The binder covers a patch of a bacterial flavoprotein domain-containing protein made up of strands and loops near the N-terminus, neighboring loops and one face of a helix. The binder is an antibody Fv, numbered sequentially along each chain. All structures and outcomes here come from a prediction model, and real binding may differ.

Target: MRFDKFSFGFLQIDGSTYEHDVVIDHGEIRKRKKRPLSVEEDIPWKCHRLVVGTGAYGKLPVMKEVRRKAERHKVKLVILPTIKAIKALQQGSEDTNAILHVTC

Starting design: VH: EVQLLESGGGLVQPGGSLRLSCAASGFSISKYIMGWVRQAPGKGLEWVSSIFGSGGSTYYADSVKGRFTISRDNSKNTLYLQMNSLRAEDTAVYYCAKRRGKYSGDAGLYWGQGTLVTVSS VL: DIQMTQSPSSLSASVGDRVTITCRASQYLLNGINWYQQKPGKAPKLLIYSATSLESGVPSRFSGSGSGTDFTLTISSLQPEDFATYYCQQYVTPEFTFGQGTKVEIK

Here is the predicted structure of the unmutated complex.
């Protein structure tokens, strides 16, 4: 999986463009709504590491229950501004899922 | 084919107001991120403000926040910058700028020719 | 905010010289920078977008390189029309932050 471009409101992965938040689950990409990240959302827990990109400004709220559930599932939760999340995903992605917020 | 024509610059006293206009042609401004960039005499380029196509979200440099307002009229295909409480340090050529790509990551800017704003007592 | 630092602030060069200008970002940008040329009394002109992509109509002697935080504009053989000021610009955030510029002067 290659991250080609990122800017506010825009993400390009493997030549495909996304102008919305995405979830990356075992290399498959789906849309998510622009909302605080909560345990009520379909979070791709079946991984050793979940990378959460919190937007260009790092403003996406991640609810406390998400962190607690990550601990129960023994998932390493990495929360970073989206540009830094992309850097982390490029440096290693084995058994890694992601949730990337692309705006604030 | 793409044209950006700024107007509304001029001489104004400190504390005064001006409204800049940027008439766009060859594209629809509603589809693109638009902005204002200024250049003081003999100085570098300074971003002033941006407005996003979808949703119309606006962003401002700290130096102008609370004093300047970016807006657009999609029916007239025109971008505006309302400048209030003007200061001597706002003296600059003001450029209208258009993102190269629509909402895409092709984020280079195309520029108008600029309009001079002089704030002098 | 993201800070963009260009080096050098100015340089003197002769026609035919190879010129390199660097731009350093205070934060990781991936490839989120552009390069502009500006001549006195004129609006800036886009040369390079997305760090390495040459804009249509720009001579092939211009090239961009780098990723992350360190970026370079290269002019492989300077021509008389290339004496200008060059700016880098980040576009990862809405603030469209510019470097302070590099003035390229005739020697």
């Amino acid at each position: 999986m290659r991250f080609d471009k990122f800017s506010f409101g825009f993400l390009q992965i493997d030549g495909s463009t996304y102008e919305h938040d995405v979830v990356i689950d075992h290399g498959e990409i789906r849309k998510r709504k622009k909302r605080p990240l909560s345990v009520e959302e379909d979070i791709p827990w079946k991984c050793h590491r979940l990378v959460v990109g919190t937007g260009a400004y790092g403003k996406l709220p991640v609810m406390k229950e998400v962190r607690r559930k990550a601990e129960r599932h023994k998932v390493k939760l990495v929360i970073l501004p989206t540009i830094k999340a992309i850097k982390a995903l490029q440096q290693g992605s084995e058994d890694t899922n992601a949730i990337l917020h692309v705006t604030c | 084919e793409v044209q950006l024509l700024e107007s509304g610059g001029g001489l104004v006293q400190p504390g005064g107001s001006l409204r800049l206009s940027c008439a766009a042609s060859g594209f629809s401004i509603s589809k693109y991120i638009m902005g204002w960039v200024r250049q003081a005499p003999g100085k570098g380029l300074e971003w002033v403000s941006s407005i996003f196509g979808s949703g119309g979200s606006t962003y401002y440099a700290d130096s102008v926040k609370g004093r300047f307002t970016i807006s657009r009229d999609n029916s007239k295909n025109t971008l505006y910058l309302q400048m209030n409480s003007l200061r001597a340090e706002d003296t600059a050529v003001y450029y209208c700028a258009k993102r190269r790509g629509k909402y895409s990551g092709d984020a280079g800017l195309y520029w108008g020719q600029g309009t001079l704003v002089t704030v002098s007592s | 905010d993201i800070q963009m630092t260009q080096s050098p602030s100015s340089l003197s060069a002769s026609v035919g010289d190879r010129v390199t200008i660097t731009c350093r970002a205070s934060q990781y940008l991936l490839n989120g920078i552009n390069w502009y040329q500006q001549k006195p009394g004129k609006a800036p002109k886009l040369l390079i977008y997305s760090a390495t992509s040459l804009e249509s109509g720009v001579p092939s002697r211009f090239s961009g390189s780098g990723s992350g935080t360190d970026f370079t504009l290269t002019i492989s053989s300077l021509q008389p029309e290339d004496f200008a000021t060059y700016y880098c610009q980040q576009y990862v955030t809405p603030e469209f932050t510019f470097g302070q510029g590099t003035k390229v002067e005739i020697k």

Each design is built on the best so far, called the baseline, and compared with it.

Problem. Heavy-chain Tyr103, in CDR-H3, rests against target Glu19. What does Y103N do?

Solution. The calculation favors it, and it enters the baseline. Asparagine keeps the Glu19 contact and also meets target Phe10. A smaller polar side chain may fit this spot more easily.

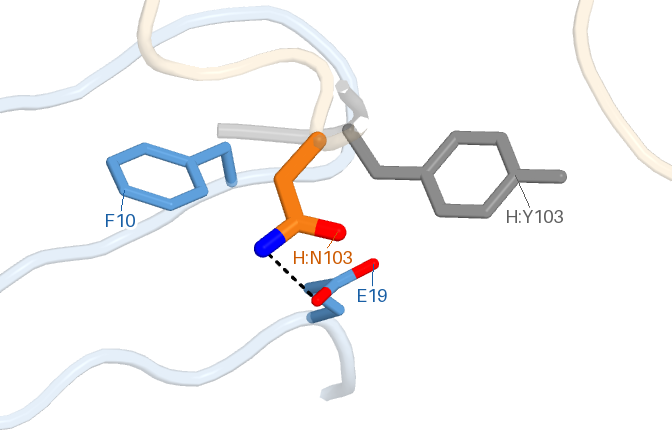
Heavy-chain Y103N near target Phe10 and Glu19, with the old side chain gray, the new one orange and target residues blue. Only one of the repeated predictions is pictured each time, with dashes for its possible hydrogen bonds; some don't hold up in repeat predictions, and the text doesn't count them.

Problem. In CDR-L3, light-chain Tyr91 lies against target Ser7, and light-chain Thr93 against target Tyr57. How does Y91D+T93L fare?

Solution. The pair is predicted to boost binding greatly, and both mutations are kept. Asp91 forms a salt bridge with target Lys5, while Leu93 covers target Ala56 as well as Tyr57. Charge pairing and added hydrophobic contact are both plausible causes, but their shares cannot be separated.

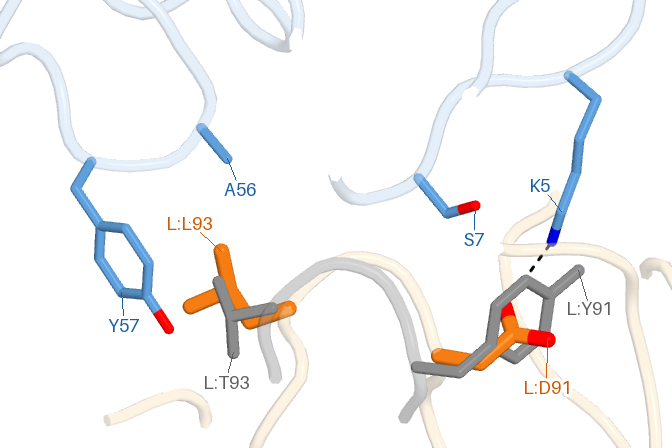
Light-chain Y91D+T93L with target Lys5, Ser7, Ala56 and Tyr57.

Problem. Light-chain Asn31, in CDR-L1, hydrogen-bonds to the backbone of target Asp4. What follows from N31Y?

Solution. It is disfavored by the calculation, so Asn31 stays. Tyrosine only grazes target Phe3 and Asp4, and the hydrogen bond is gone. A short amide seems better suited to this exposed backbone than a bulky ring.

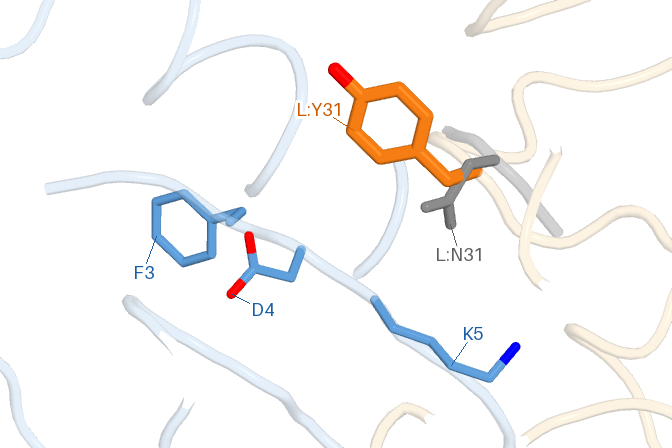
Light-chain N31Y with target Phe3, Asp4 and Lys5.

Problem. Heavy-chain Ser54, in CDR-H2, has no lasting contact with the target. What is the effect of S54K?

Solution. Predicted binding is about the same, and the baseline stands. Lysine finds no stable partner either, probably remaining in solvent.

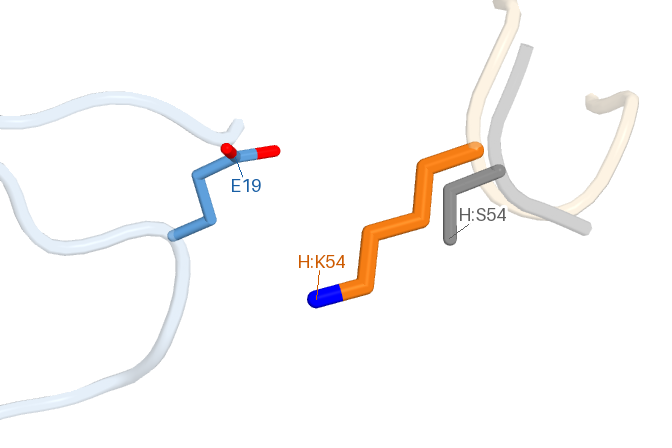
Heavy-chain S54K with target Glu19.

Problem. Light-chain Gly32, in CDR-L1, just brushes target Lys5. What happens with G32R?

Solution. The calculation strongly disfavors it, and it is dropped. The model can no longer place the binder with confidence, so there are no reliable contacts to read. There may simply be no room for a side chain here.

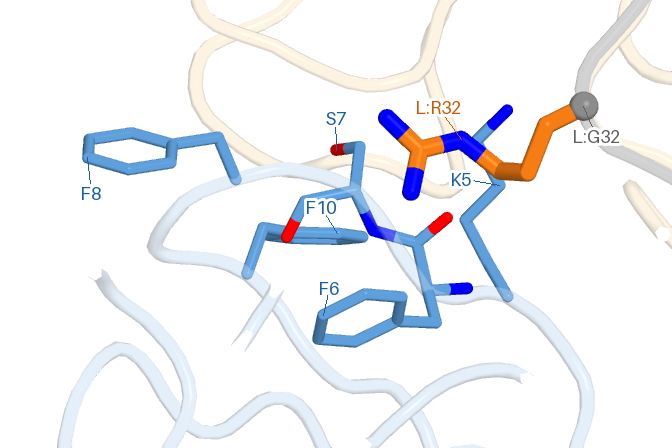
Light-chain G32R laid onto the earlier design's pose, with target Lys5, Phe6, Ser7, Phe8 and Phe10.

Problem. Heavy-chain Asn103 sits against target Glu19 in the baseline. How does N103H compare?

Solution. The calculation rates the two about equally, and asparagine remains. Histidine only skims target Phe10 and Glu19, which suggests that close contact from this position matters little.

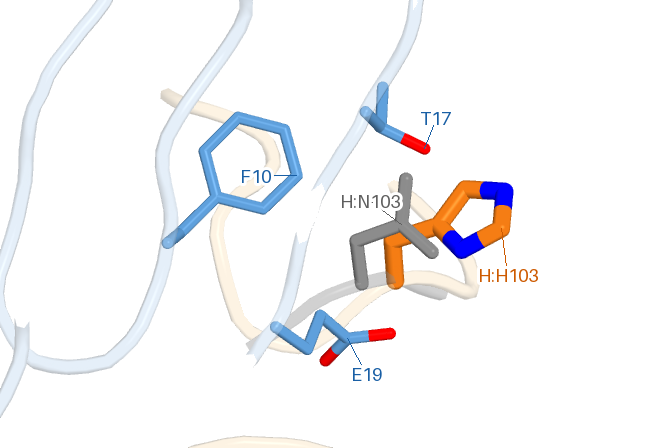
Heavy-chain N103H with target Phe10, Thr17 and Glu19.

Problem. Light-chain Glu95, in CDR-L3, leans on target Tyr57 and hydrogen-bonds to it. What does E95R bring?

Solution. It is predicted to diminish binding sharply and is set aside. Arginine hardly reaches Tyr57 and makes no hydrogen bond to it. A carboxylate can accept a bond from a tyrosine hydroxyl, which arginine cannot, though the charge reversal may also unsettle the loop.

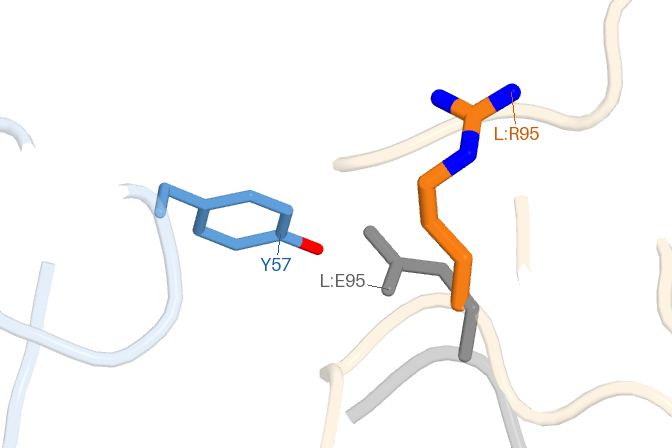
Light-chain E95R with target Tyr57.

Problem. Light-chain Leu93 covers target Ala56 and Tyr57. How does L93Y perform?

Solution. The mutation is disfavored by the calculation, so leucine is retained. Tyrosine touches the same residues, and the contacts alone do not explain the loss. Its larger, rigid ring may fit this target loop less well.

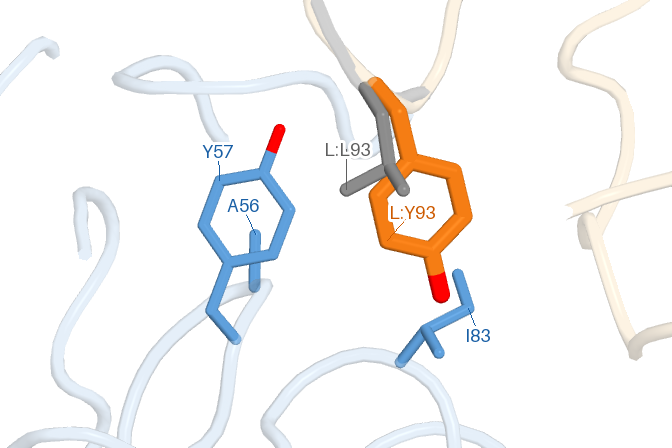
Light-chain L93Y with target Ala56, Tyr57 and Ile83.

Problem. Light-chain Leu30, in CDR-L1, nestles against target Phe3 and Lys5. What is the result of L30E?

Solution. Predicted binding falls steeply, and the baseline is unchanged. Glutamate instead lies against target Ile83 and hydrogen-bonds to target Gln90, while light-chain Tyr28 loses its own bond to Gln90. The new bond thus only replaces an old one, and a charge is probably costly among these largely hydrophobic neighbors.

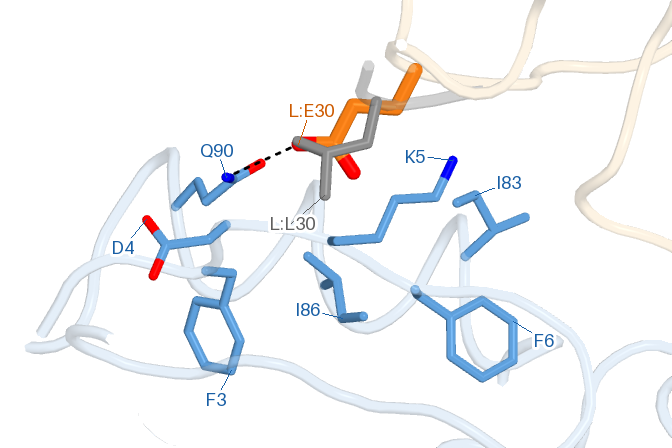
Light-chain L30E with target Phe3, Lys5, Ile83 and Gln90 among the surrounding residues.

Problem. Heavy-chain Ile33, in CDR-H1, makes no persistent target contact. What comes of I33L?

Solution. It is predicted to boost binding and joins the baseline. Leucine has no stable target contact either, but heavy-chain Ser104 gains a hydrogen bond to target Ser7. The benefit appears indirect, perhaps through the way CDR-H3 settles.

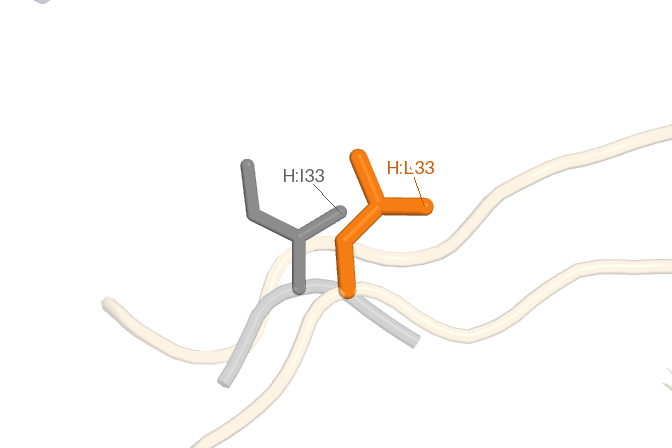
Heavy-chain I33L, with no target residue close enough to draw.

Problem. Light-chain Tyr28, in CDR-L1, lies on Ile83 and Lys87 of the target helix and hydrogen-bonds to its Gln90. What does Y28R do?

Solution. It is heavily disfavored by the calculation, and tyrosine stays. Arginine still touches Ile83 and Lys87, but loses the Gln90 bond and brings a positive charge close to the lysine, a likely source of repulsion. Elsewhere, heavy-chain Ser104 trades its bond to target Ser7 for a backbone bond with target Lys5, and light-chain Leu30 gains contact with target Phe6 and Ile86, without making up the loss.

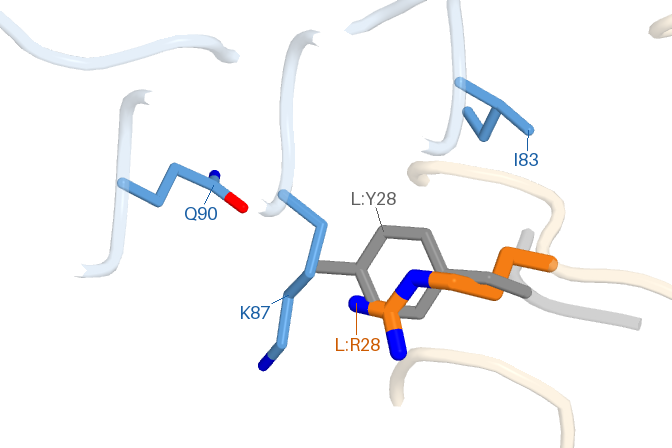
Light-chain Y28R with target Ile83, Lys87 and Gln90.

Problem. Light-chain Gly32 makes only glancing contact with target Lys5. How does G32D fare?

Solution. It is predicted to diminish binding severely and is discarded. As with arginine, no dependable pose emerges. Since both charges fare badly, the position probably needs glycine's small size or backbone flexibility, although no neutral replacement is tested.

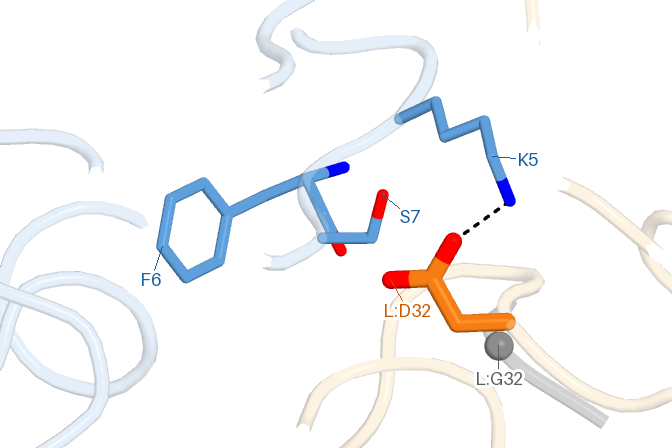
Light-chain G32D with target Lys5, Phe6 and Ser7.

Problem. Heavy-chain Gly55, in CDR-H2, has no regular partner on the target. What is the effect of G55D?

Solution. It is favored by the calculation and carried forward. Aspartate forms a salt bridge with target Lys34, and other contacts shift. Heavy-chain Phe52 now meets target Gly9, heavy-chain Tyr59 meets target Tyr57, and heavy-chain Arg99 hydrogen-bonds to target Ser7. Heavy-chain Asn103 and Ser104 leave target Phe10, and Ser104 gives up its Ser7 bond. The new charge pair may anchor the heavy chain in a better position.

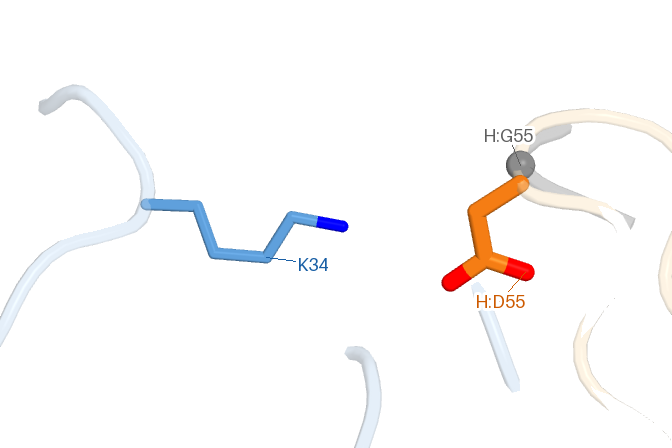
Heavy-chain G55D with target Lys34, the old binder laid onto the new pose.

Problem. Neither heavy-chain Ser54 nor heavy-chain Arg100, in CDR-H3, holds a contact with the target. What follows from S54K+R100L?

Solution. The calculation sees little difference, and neither mutation is kept. Lys54 hydrogen-bonds to the backbone of target Glu19, while Leu100 stays unengaged. An exposed bond from a flexible side chain may be worth little.

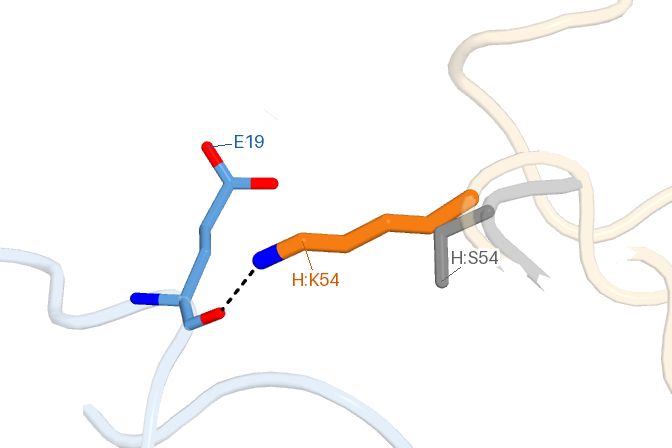
Heavy-chain S54K, from the S54K+R100L design, with target Glu19.

Problem. Heavy-chain Ile29, in CDR-H1, has no sustained target contact. How does I29V compare?

Solution. Predicted binding is essentially unchanged, and isoleucine remains. Valine also stays clear of the target, and the loop seems to tolerate the smaller side chain.

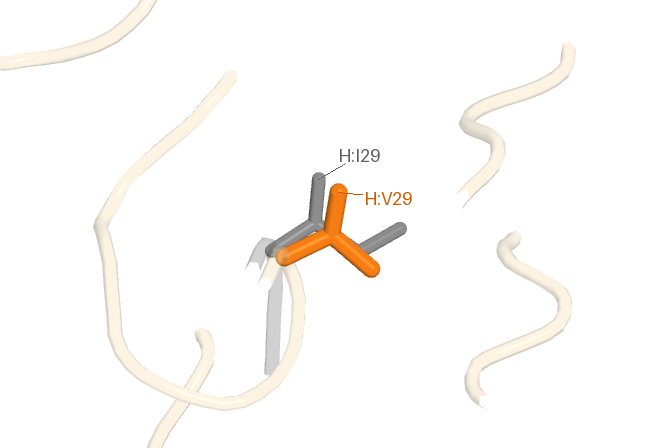
Heavy-chain I29V, with no target residue near enough to show.

Problem. Heavy-chain Ser28, also in CDR-H1, lacks a steady partner on the target. What does S28T bring?

Solution. It is neutral in the calculation, so the baseline holds. Threonine keeps the hydroxyl and likewise finds no partner, so its extra methyl probably has little to act on.

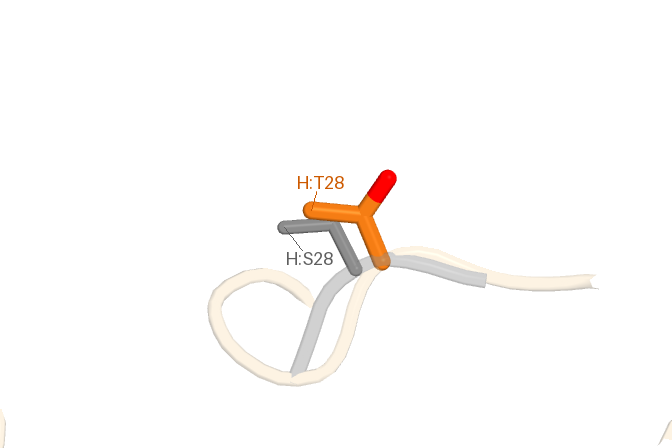
Heavy-chain S28T, with no target residue in drawing range.

Problem. Heavy-chain Arg99, in CDR-H3, hydrogen-bonds to target Ser7 and the backbone of target Phe8, and lies against target Phe10. What happens with R99A?

Solution. It is predicted to diminish binding, and arginine is retained. Alanine keeps none of these contacts. Heavy-chain Asn103 returns to Phe10 and heavy-chain Ser104 to Ser7, but the Asp55 salt bridge to target Lys34 disappears, as do the heavy-chain contacts of Phe52 with target Gly9 and Tyr59 with target Tyr57. Arg99 therefore seems to support the arrangement that arrives with G55D.

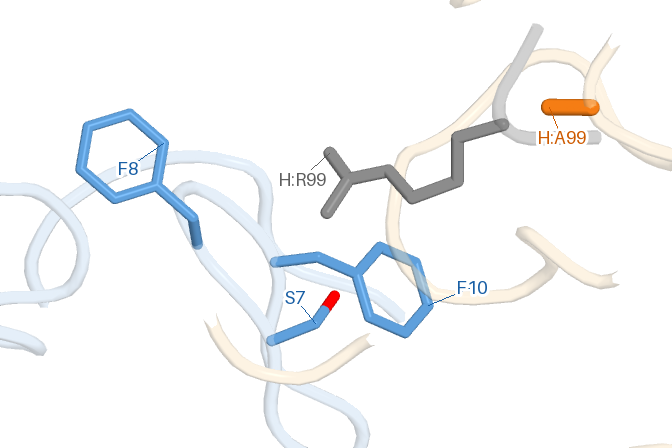
Heavy-chain R99A with target Ser7, Phe8 and Phe10.

Problem. Heavy-chain Ser54 and light-chain Ile33, in CDR-L1, both lack stable target contacts. What is the result of heavy-chain S54K + light-chain I33L?

Solution. The pair comes out about level in the calculation and is not adopted. Lys54 again bonds to the backbone of target Glu19, light-chain Leu33 remains unengaged, and heavy-chain Phe52 loses touch with target Gly9. No design containing S54K shows a clear predicted gain.

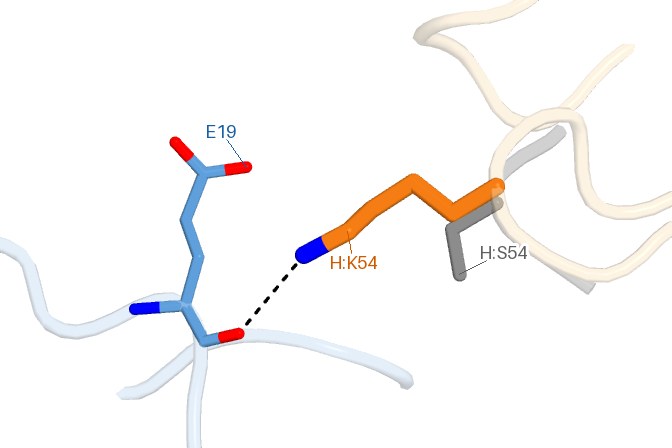
Heavy-chain S54K, from the design that also carries light-chain I33L, with target Glu19.

The best design overall carries heavy-chain I33L+G55D+Y103N and light-chain Y91D+T93L. The calculation strongly favors it over the start and is confident of its interface.

Final design: VH: EVQLLESGGGLVQPGGSLRLSCAASGFSISKYLMGWVRQAPGKGLEWVSSIFGSDGSTYYADSVKGRFTISRDNSKNTLYLQMNSLRAEDTAVYYCAKRRGKNSGDAGLYWGQGTLVTVSS VL: DIQMTQSPSSLSASVGDRVTITCRASQYLLNGINWYQQKPGKAPKLLIYSATSLESGVPSRFSGSGSGTDFTLTISSLQPEDFATYYCQQDVLPEFTFGQGTKVEIK

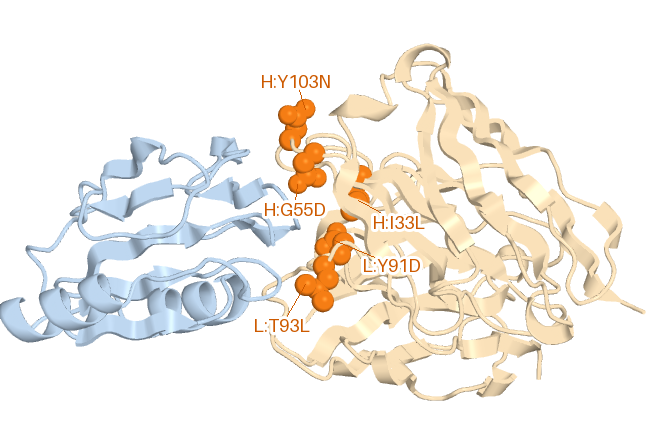
The whole final complex, with the target pale blue, the binder pale orange and side chains that differ from the start as orange spheres.

The predictions favor a binder that grips the target from Asp4 to Phe10. Light-chain Asn31 and the backbone of light-chain Val92 hydrogen-bond to the target backbone there, and heavy-chain Arg99 supplies a long hydrogen-bond donor for Ser7 and the Phe8 backbone. Hydrophobic side chains at heavy-chain Phe52 and Tyr59 and light-chain Pro94 surround target Phe8.

The target's charges are matched by light-chain Asp91 at Lys5, heavy-chain Asp55 at Lys34 and heavy-chain Lys102 at Glu19. The target's Ala56 and Tyr57 loop suits leucine at light-chain 93, and its helix suits tyrosine at light-chain 28, which offers both a flat face and a hydroxyl. Light-chain 30 is best left hydrophobic and light-chain 32 as glycine. Glutamate is preferred to arginine at light-chain 95, although its Tyr57 contact is not among those seen in the final model. Away from direct contact, leucine is favored at heavy-chain 33.

The predictions argue against a positive charge beside target Lys87, charged residues at light-chain 30 or 32, tyrosine at light-chain 31 or 93 or heavy-chain 103, and trimming heavy-chain Arg99 to alanine.